Designing a minibinder against a carrier domain

A methionine juts from a loop of the target, a carrier domain-containing protein from the Terrabacteria group. Together with nearby helical residues, it forms a greasy surface bordered by charges, which a 92-residue minibinder meets with a β-sheet. All structures and effects on binding described here are computed, and none has been tested experimentally.

Target sequence: MQRKQEIQEIVKNYIGTRISLDDLDEEINIFEEGLVNSLFAIELMTFLEKAFAIKVGMDDLDMSYYRSIHAIADFVMRKEAEGVV

Starting binder: SLYDYGARYRAAAEILDENGNLEEYFLALEKVEDGIYKVKILYSDGTPVVDEEEVEIEEEDEDTIEFEAEDVNGNEYEVIFDKNTRTFTLYQ

Modelled complex:
């Protein structure tokens, strides 16, 4: 399984435990559909830090990074490549 | 990093703008040294409202952090962040 697909699966499972998104397409903007709000984004950032051992810093507070499962996976891969706290 | 700074806090808030629209904001605080934090307050789309490298905290205890911040237009705000609820309020 490609690394990006592994990340997407983990993230999809997390989102699914918080909201009923079993049919959620990886490309759907979860914030524009009204499925989640900015508080959920804060919780998601904390989850990503723990699950992938990455640091979500002050410059990462941009909703576009988290708007879909696809975007979140790209973000995580970028942070993992940085290899930084 | 090897020398993690003090606490890092992130929060969101919903605030009515001058047109009566409910806007969502992010707040991030990162302790730089005792009594001094780096502060960002952003619209939910990432547009900066406050971006200050060193803000001297007016008051901090186990439950809250209080400070003054200045937005990009020069408007001053009193900010109260609640560590337990992870919410904040802006006052002009």
């Amino acid at each position: 399984m490609q690394r990006k697909q592994e990340i997407q699966e983990i993230v999809k499972n997390y989102i699914g435990t918080r909201i009923s998104l079993d049919d959620l397409d990886e490309e759907i903007n979860i914030f524009e559909e009204g499925l989640v709000n900015s508080l959920f984004a804060i919780e998601l950032m904390t989850f990503l830090e723990k699950a992938f051992a990455i640091k979500v810093g002050m410059d990462d507070l941009d909703m576009s990074y988290y708007r879909s499962i696809h975007a979140i996976a790209d973000f995580v891969m970028r942070k993992e490549a940085e290899g930084v706290v | 990093s090897l020398y993690d700074y003090g606490a890092r806090y992130r929060a969101a808030a919903e605030i009515l703008d001058e047109n009566g629209n409910l806007e969502e904001y992010f707040l991030a605080l990162e302790k730089v040294e005792d009594g001094i934090y780096k502060v960002k307050i952003l619209y939910s789309d990432g547009t900066p409202v406050v971006d200050e490298e060193e803000v001297e905290i007016e008051e901090e205890d186990e439950d809250t952090i209080e400070f003054e911040a200045e937005d990009v237009n020069g408007n001053e705000y009193e900010v109260i962040f609640d560590k337990n609820t992870r919410t904040f309020t802006l006052y002009q």

Each mutant is built on and compared with the template, the best design so far. Mutations always refer to the binder.

The first mutant combines A28K and L29Y on strand 2, where A28 rests against target M58 and L29 grazes it. Predicted binding is weaker. The model finds no reliable placement for the binder, perhaps because lysine is too long for the alanine's space.

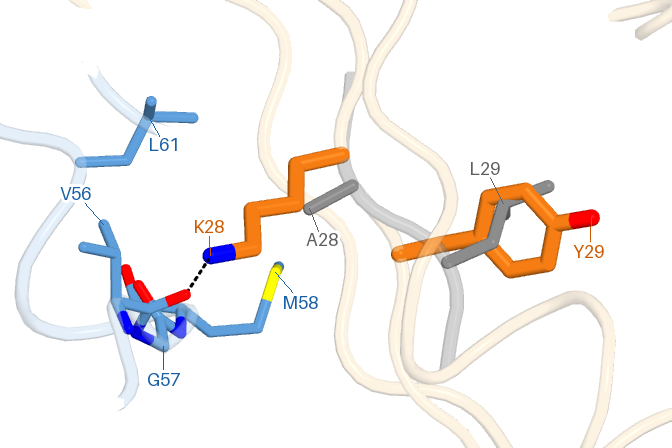
A28K and L29Y near target V56, M58 and L61, with old side chains gray, new ones orange and target residues blue. In every panel, a dashed line is a polar contact in that particular model; the discussion ignores those that don't recur across predictions.

Next come S1V, A11K and A28Y. S1 has no lasting contact, A11 brushes target I42, and A28 meets target M58. This mutant underperforms in silico. Again no convincing complex forms, and bulk at position 28 is a shared suspect, though never tested alone.

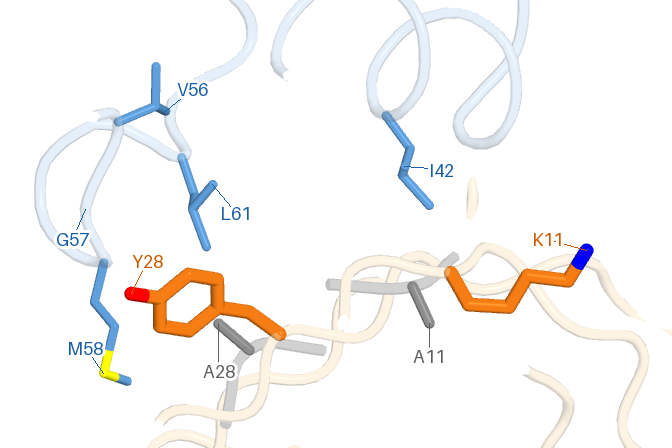
A28Y and A11K near target I42, M58 and L61.

S1V returns with V39Y and D45H, at residues that skim target M58 and M63, respectively. Predicted binding is about the same, and the template stays. Y39 and H45 remain marginal to the interface, which may explain the tolerance.

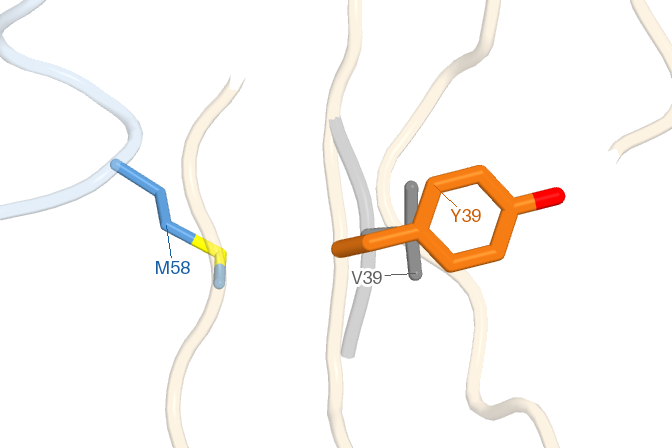
V39Y beside target M58.

F26W enlarges a ring lying against target S38, A41, I42 and M63, while L42I reshapes a contact with target L61. The model sees little change, so neither is kept. Tryptophan reaches further, to target M45, L61, D62 and Y66, and isoleucine still meets L61. Touching more residues need not mean fitting better.

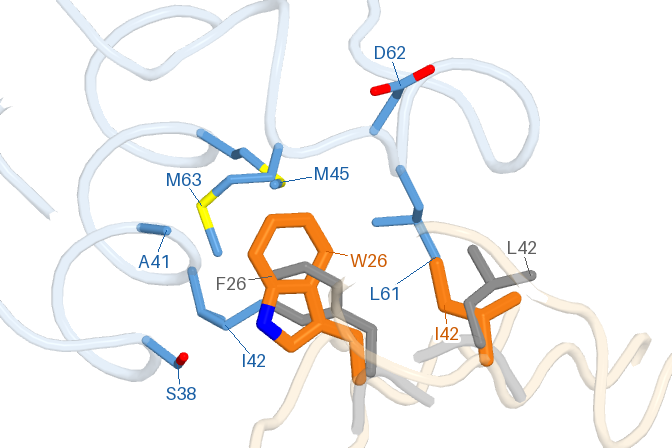
F26W and L42I among target I42, M45, L61 and M63.

A12N and K40H alter an alanine against target S38 and a lysine that lies along target M58 and pairs with D59. By the model, this mutant is less likely to bind. Its placement is uncertain; crowding at position 12 or loss of the salt bridge could be responsible.

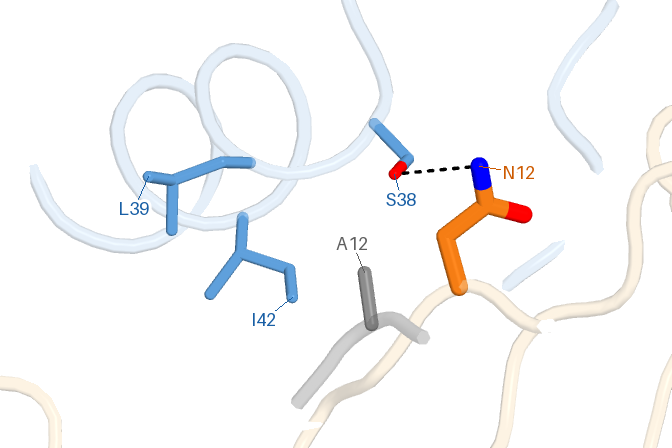
A12N near target S38, L39 and I42.

A11G removes a methyl group grazing target I42, and F26L replaces the ring between target S38, A41, I42 and M63. Predicted binding is far stronger, and both mutations enter the template. L26 contacts target S38, L61 and M63, while binder A12 gains target L39 and binder R86 gains target I42. Smaller residues may let the sheet settle closer, though their contributions cannot be separated.

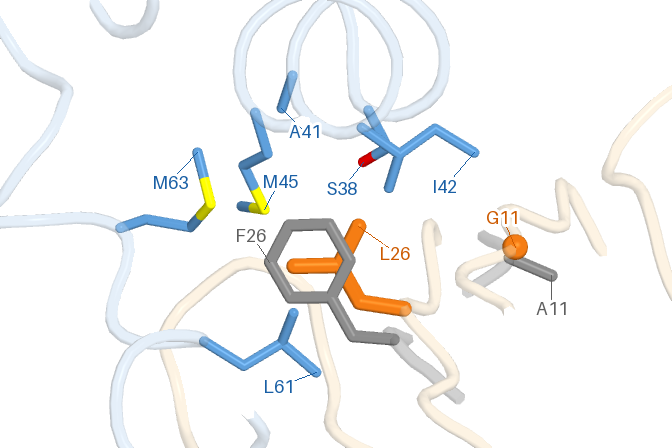
F26L and A11G among target S38, I42, L61 and M63.

R10L, L42V and Y43K follow. R10 lies across target I42 and M45, hydrogen-bonds to T46 and the V56 backbone, and forms a salt bridge with E49. Binder L42 touches target L61, and Y43 has no stable partner. The mutant outperforms in silico and becomes the template. L10 makes only nonpolar contacts, with target I42, M45 and V56; V42 keeps target L61, and binder L26 gains target I42. The contacts do not reveal which mutation helps.

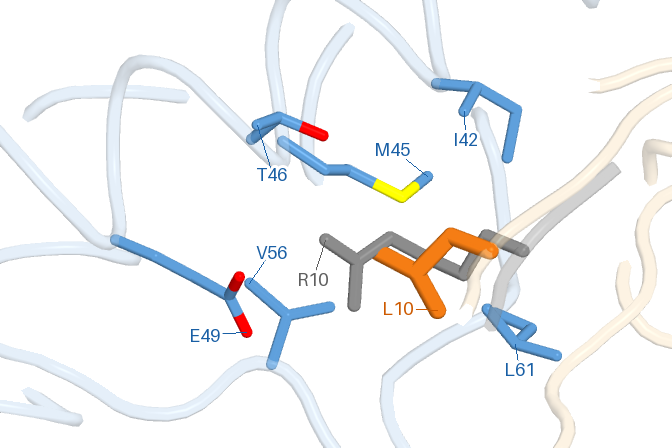
R10L near target I42, M45, E49 and V56.

L10V shortens the leucine on target I42, M45 and V56, and L26F restores the ring beside target S38, I42, L61 and M63. Together they are predicted to weaken binding greatly. V10 reaches only target I42, and binder E24 loses its hydrogen bond to the target S38 backbone. Short reach and excess bulk may both contribute.

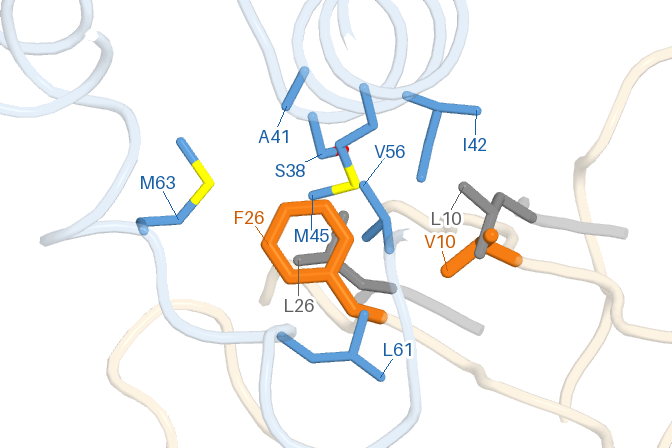
L26F and L10V among target S38, I42, M45 and M63.

E24N, D45H and G46S change that hydrogen-bonding glutamate and two loop residues skimming target D62. The mutant is far less likely to bind, by the model. N24 touches target S38 without the bond, H45 meets target S64, and binder E30 loses its salt bridge to target K55. Asparagine may be too short to stand in for glutamate.

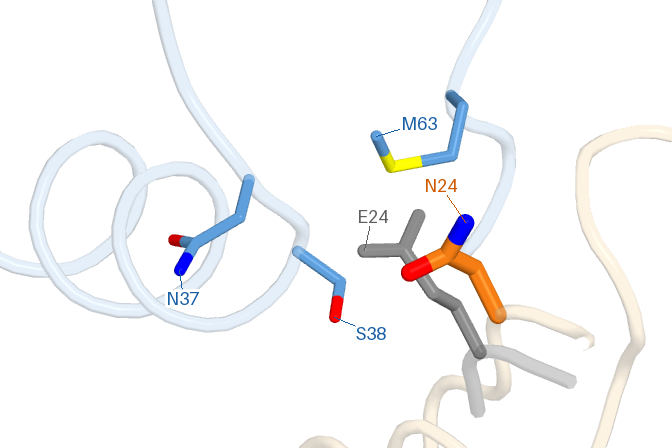
E24N near target N37, S38 and M63.

L10R and Y25L replace the leucine on target I42, M45 and V56 and a tyrosine that scarcely reaches target S38. Predicted binding is stronger, and both are carried forward. R10 recovers its bonds to target T46, E49 and V56, and binder E24 adds a hydrogen bond to target S38. Since L25 stays peripheral, arginine is the likelier cause, suggesting that R10L earlier rode along with helpful companions.

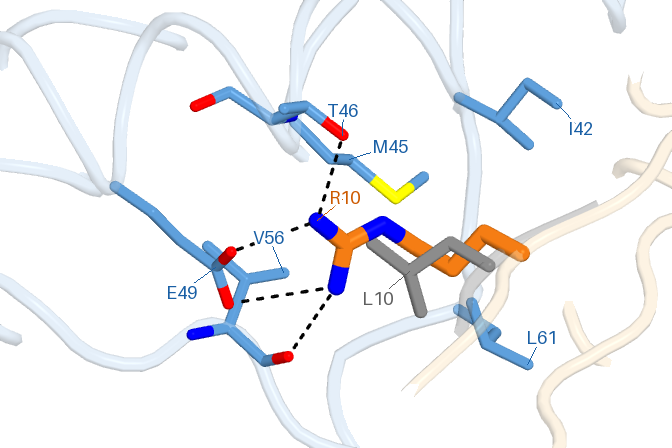
L10R near target I42, T46, E49 and V56.

D4Y, R10Y and E24M affect a loop residue without steady contacts, the restored arginine, and the glutamate on target N37 and S38. This combination underperforms badly in silico. Y10 keeps the bond to the target V56 backbone but loses T46 and E49, and M24 makes no hydrogen bond to target S38. Nonpolar contact probably cannot repay these polar losses.

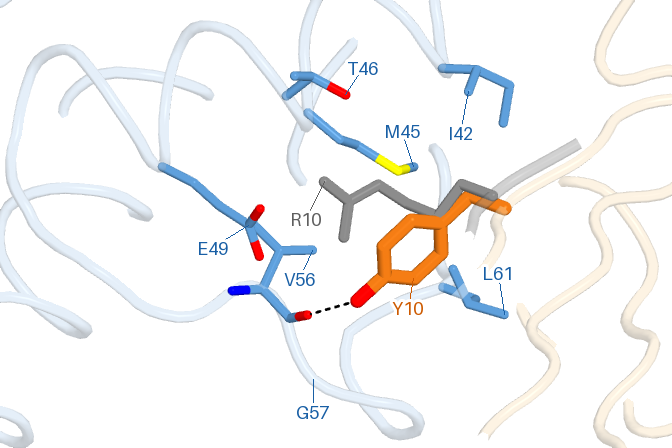
R10Y near target I42, E49, V56 and L61.

R10L now appears with A28V, changing the arginine that pairs with target E49 and the alanine against target M58 and L61. Predicted binding weakens. V28 keeps the same neighbors, while L10 gives up the polar bonds, supporting the inference that arginine suits this site better.

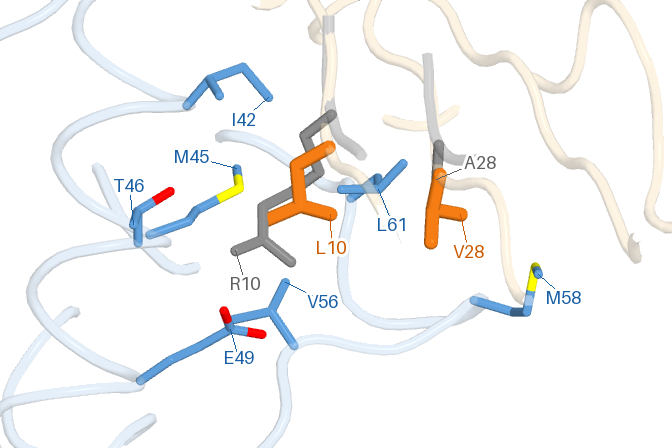
R10L and A28V near target M45, E49, M58 and L61.

G11W and D45Y put rings where the template only brushes target I42 and D62. The model finds this mutant much less likely to bind. Y45 gains target M63 and S64, but binder R8 and E24 lose their hydrogen bonds to the target backbone. The added bulk may shift the sheet.

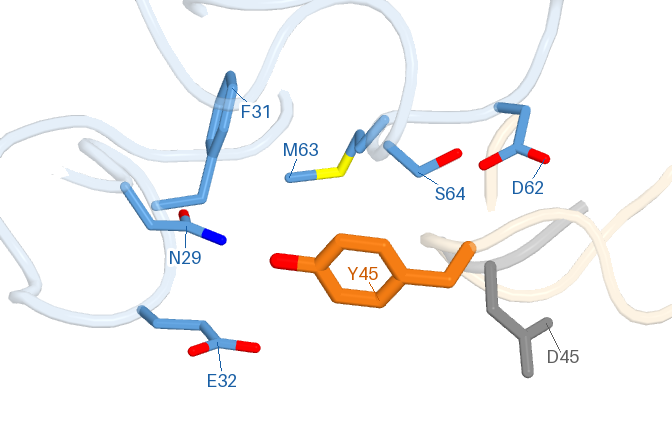
D45Y near target D62, M63 and S64.

R10F, I15E and G46K replace the arginine bonded to target T46, E49 and V56, an isoleucine without steady contacts, and a glycine skimming target L61 and D62. Predicted binding is far weaker. K46 gains a salt bridge to target D62, yet F10 makes no polar bonds and binder S44 loses its backbone hydrogen bond with target M63. Glycine may help shape that loop.

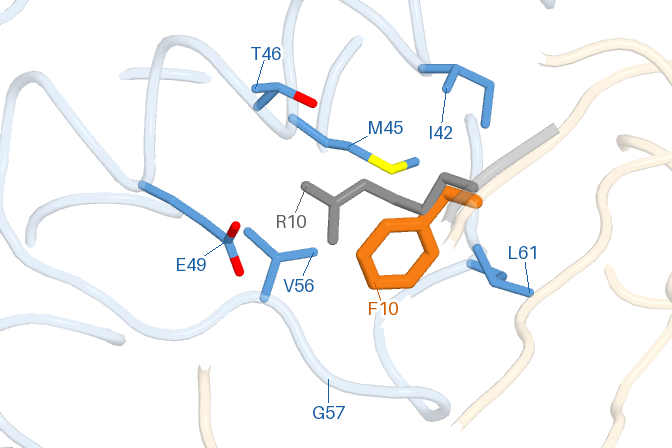
R10F near target I42, E49, V56 and L61.

R10I and E24Y exchange the residues bonded to target E49 and S38, respectively. They are predicted to weaken binding sharply. I10 touches only target V56, Y24 rests on target S38 without bonding, and binder A12 loses target S38 and L39. Two polar anchors seem to be lost at once.

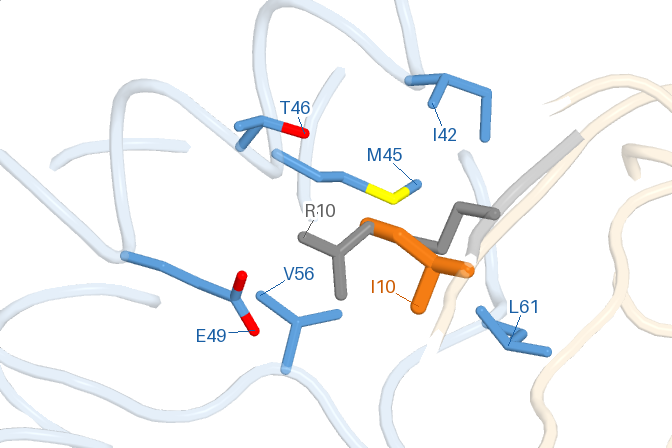
R10I near target I42, E49 and V56.

R10T, A12T and D45H alter the arginine spanning target I42 to V56, the alanine on target S38 and L39, and the aspartate near target D62. The mutant underperforms in silico. T12 adds a hydrogen bond to target S38, apparently too little to compensate for T10 reaching only target I42.

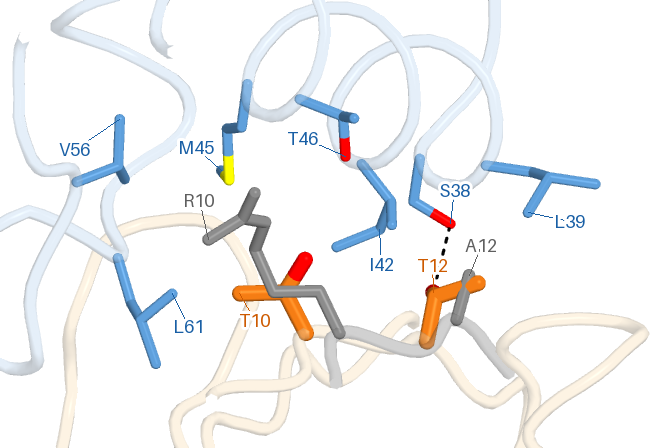
R10T and A12T near target S38, L39, I42 and T46.

G11I and G46E give side chains to glycines that graze target I42 and target L61 and D62, respectively. Binding is far less likely, by the model. No dependable complex emerges; isoleucine may crowd the sheet, or glutamate may strain the loop and repel target D62.

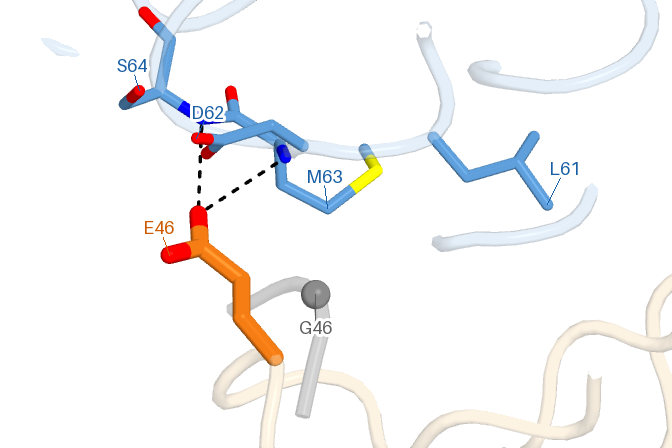
G46E near target L61, D62 and M63.

A12R and V39F enlarge the alanine on target S38 and L39 and a valine at the edge of target M58. Predicted binding is much weaker. R12 adds target I42 and a hydrogen bond to S38, while binder E24 loses target N37. These contacts do not readily explain so large a drop.

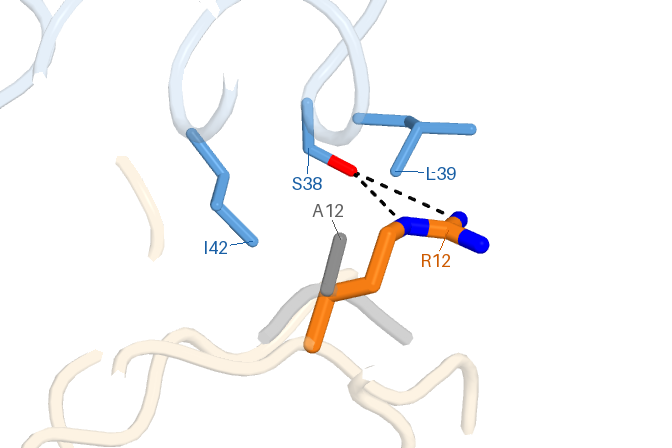
A12R near target S38, L39 and I42.

L26S, T85D and R86A change the leucine on target S38, L61 and M63, a threonine brushing target L39, and an arginine on target I42. The mutant underperforms in silico. S26 hardly reaches its neighbors and A86 loses target I42, probably leaving the greasy surface poorly covered.

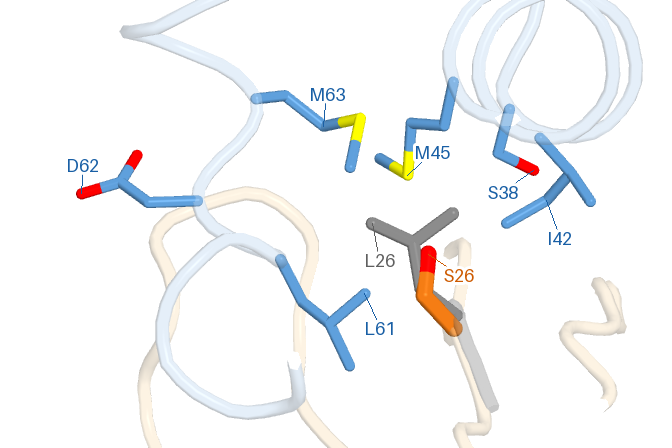
L26S among target S38, I42, L61 and M63.

The best design overall is the template established by L10R and Y25L. It differs from the start by A11G, Y25L, F26L, L42V and Y43K, and has far stronger predicted binding and a confidently modeled interface.

Final binder: SLYDYGARYRGAAEILDENGNLEELLLALEKVEDGIYKVKIVKSDGTPVVDEEEVEIEEEDEDTIEFEAEDVNGNEYEVIFDKNTRTFTLYQ

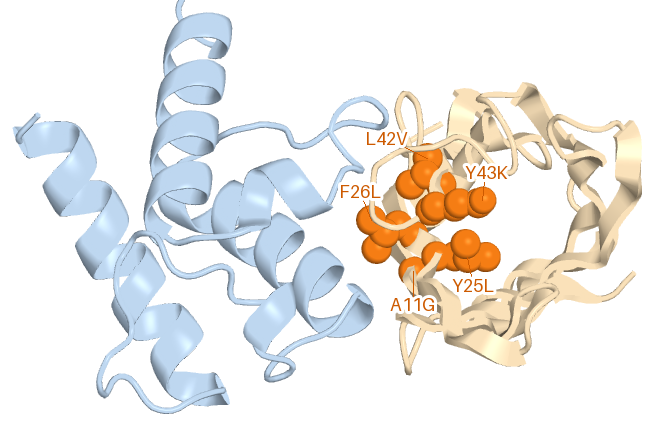
The final complex, with the target pale blue, the binder pale orange and side chains that differ from the start as orange spheres.

The predictions favor a binder with a snug nonpolar center and polar anchors on either side. Arginine at position 10 covers target I42 and M45 while bonding to T46, E49 and the V56 backbone, and glutamate at 24 holds target S38. Between them, leucine at 26 fits against target L61 and M63. The favored design keeps its neighbors small, with glycine at 11 and 46, alanine at 12 and 28, and valine at 42. Around the rim, binder R8, E30 and K40 pair with target E49, K55 and D59, respectively, binder K38 and K40 flank target M58, and binder S44 bonds to the target M63 backbone.

The predictions disfavor trading either anchor for a nonpolar or shorter residue, adding bulk at 11, 12 or 28, and shrinking 26 to serine. Because every mutant carries several mutations, these preferences are inferences, firmest where different combinations agree.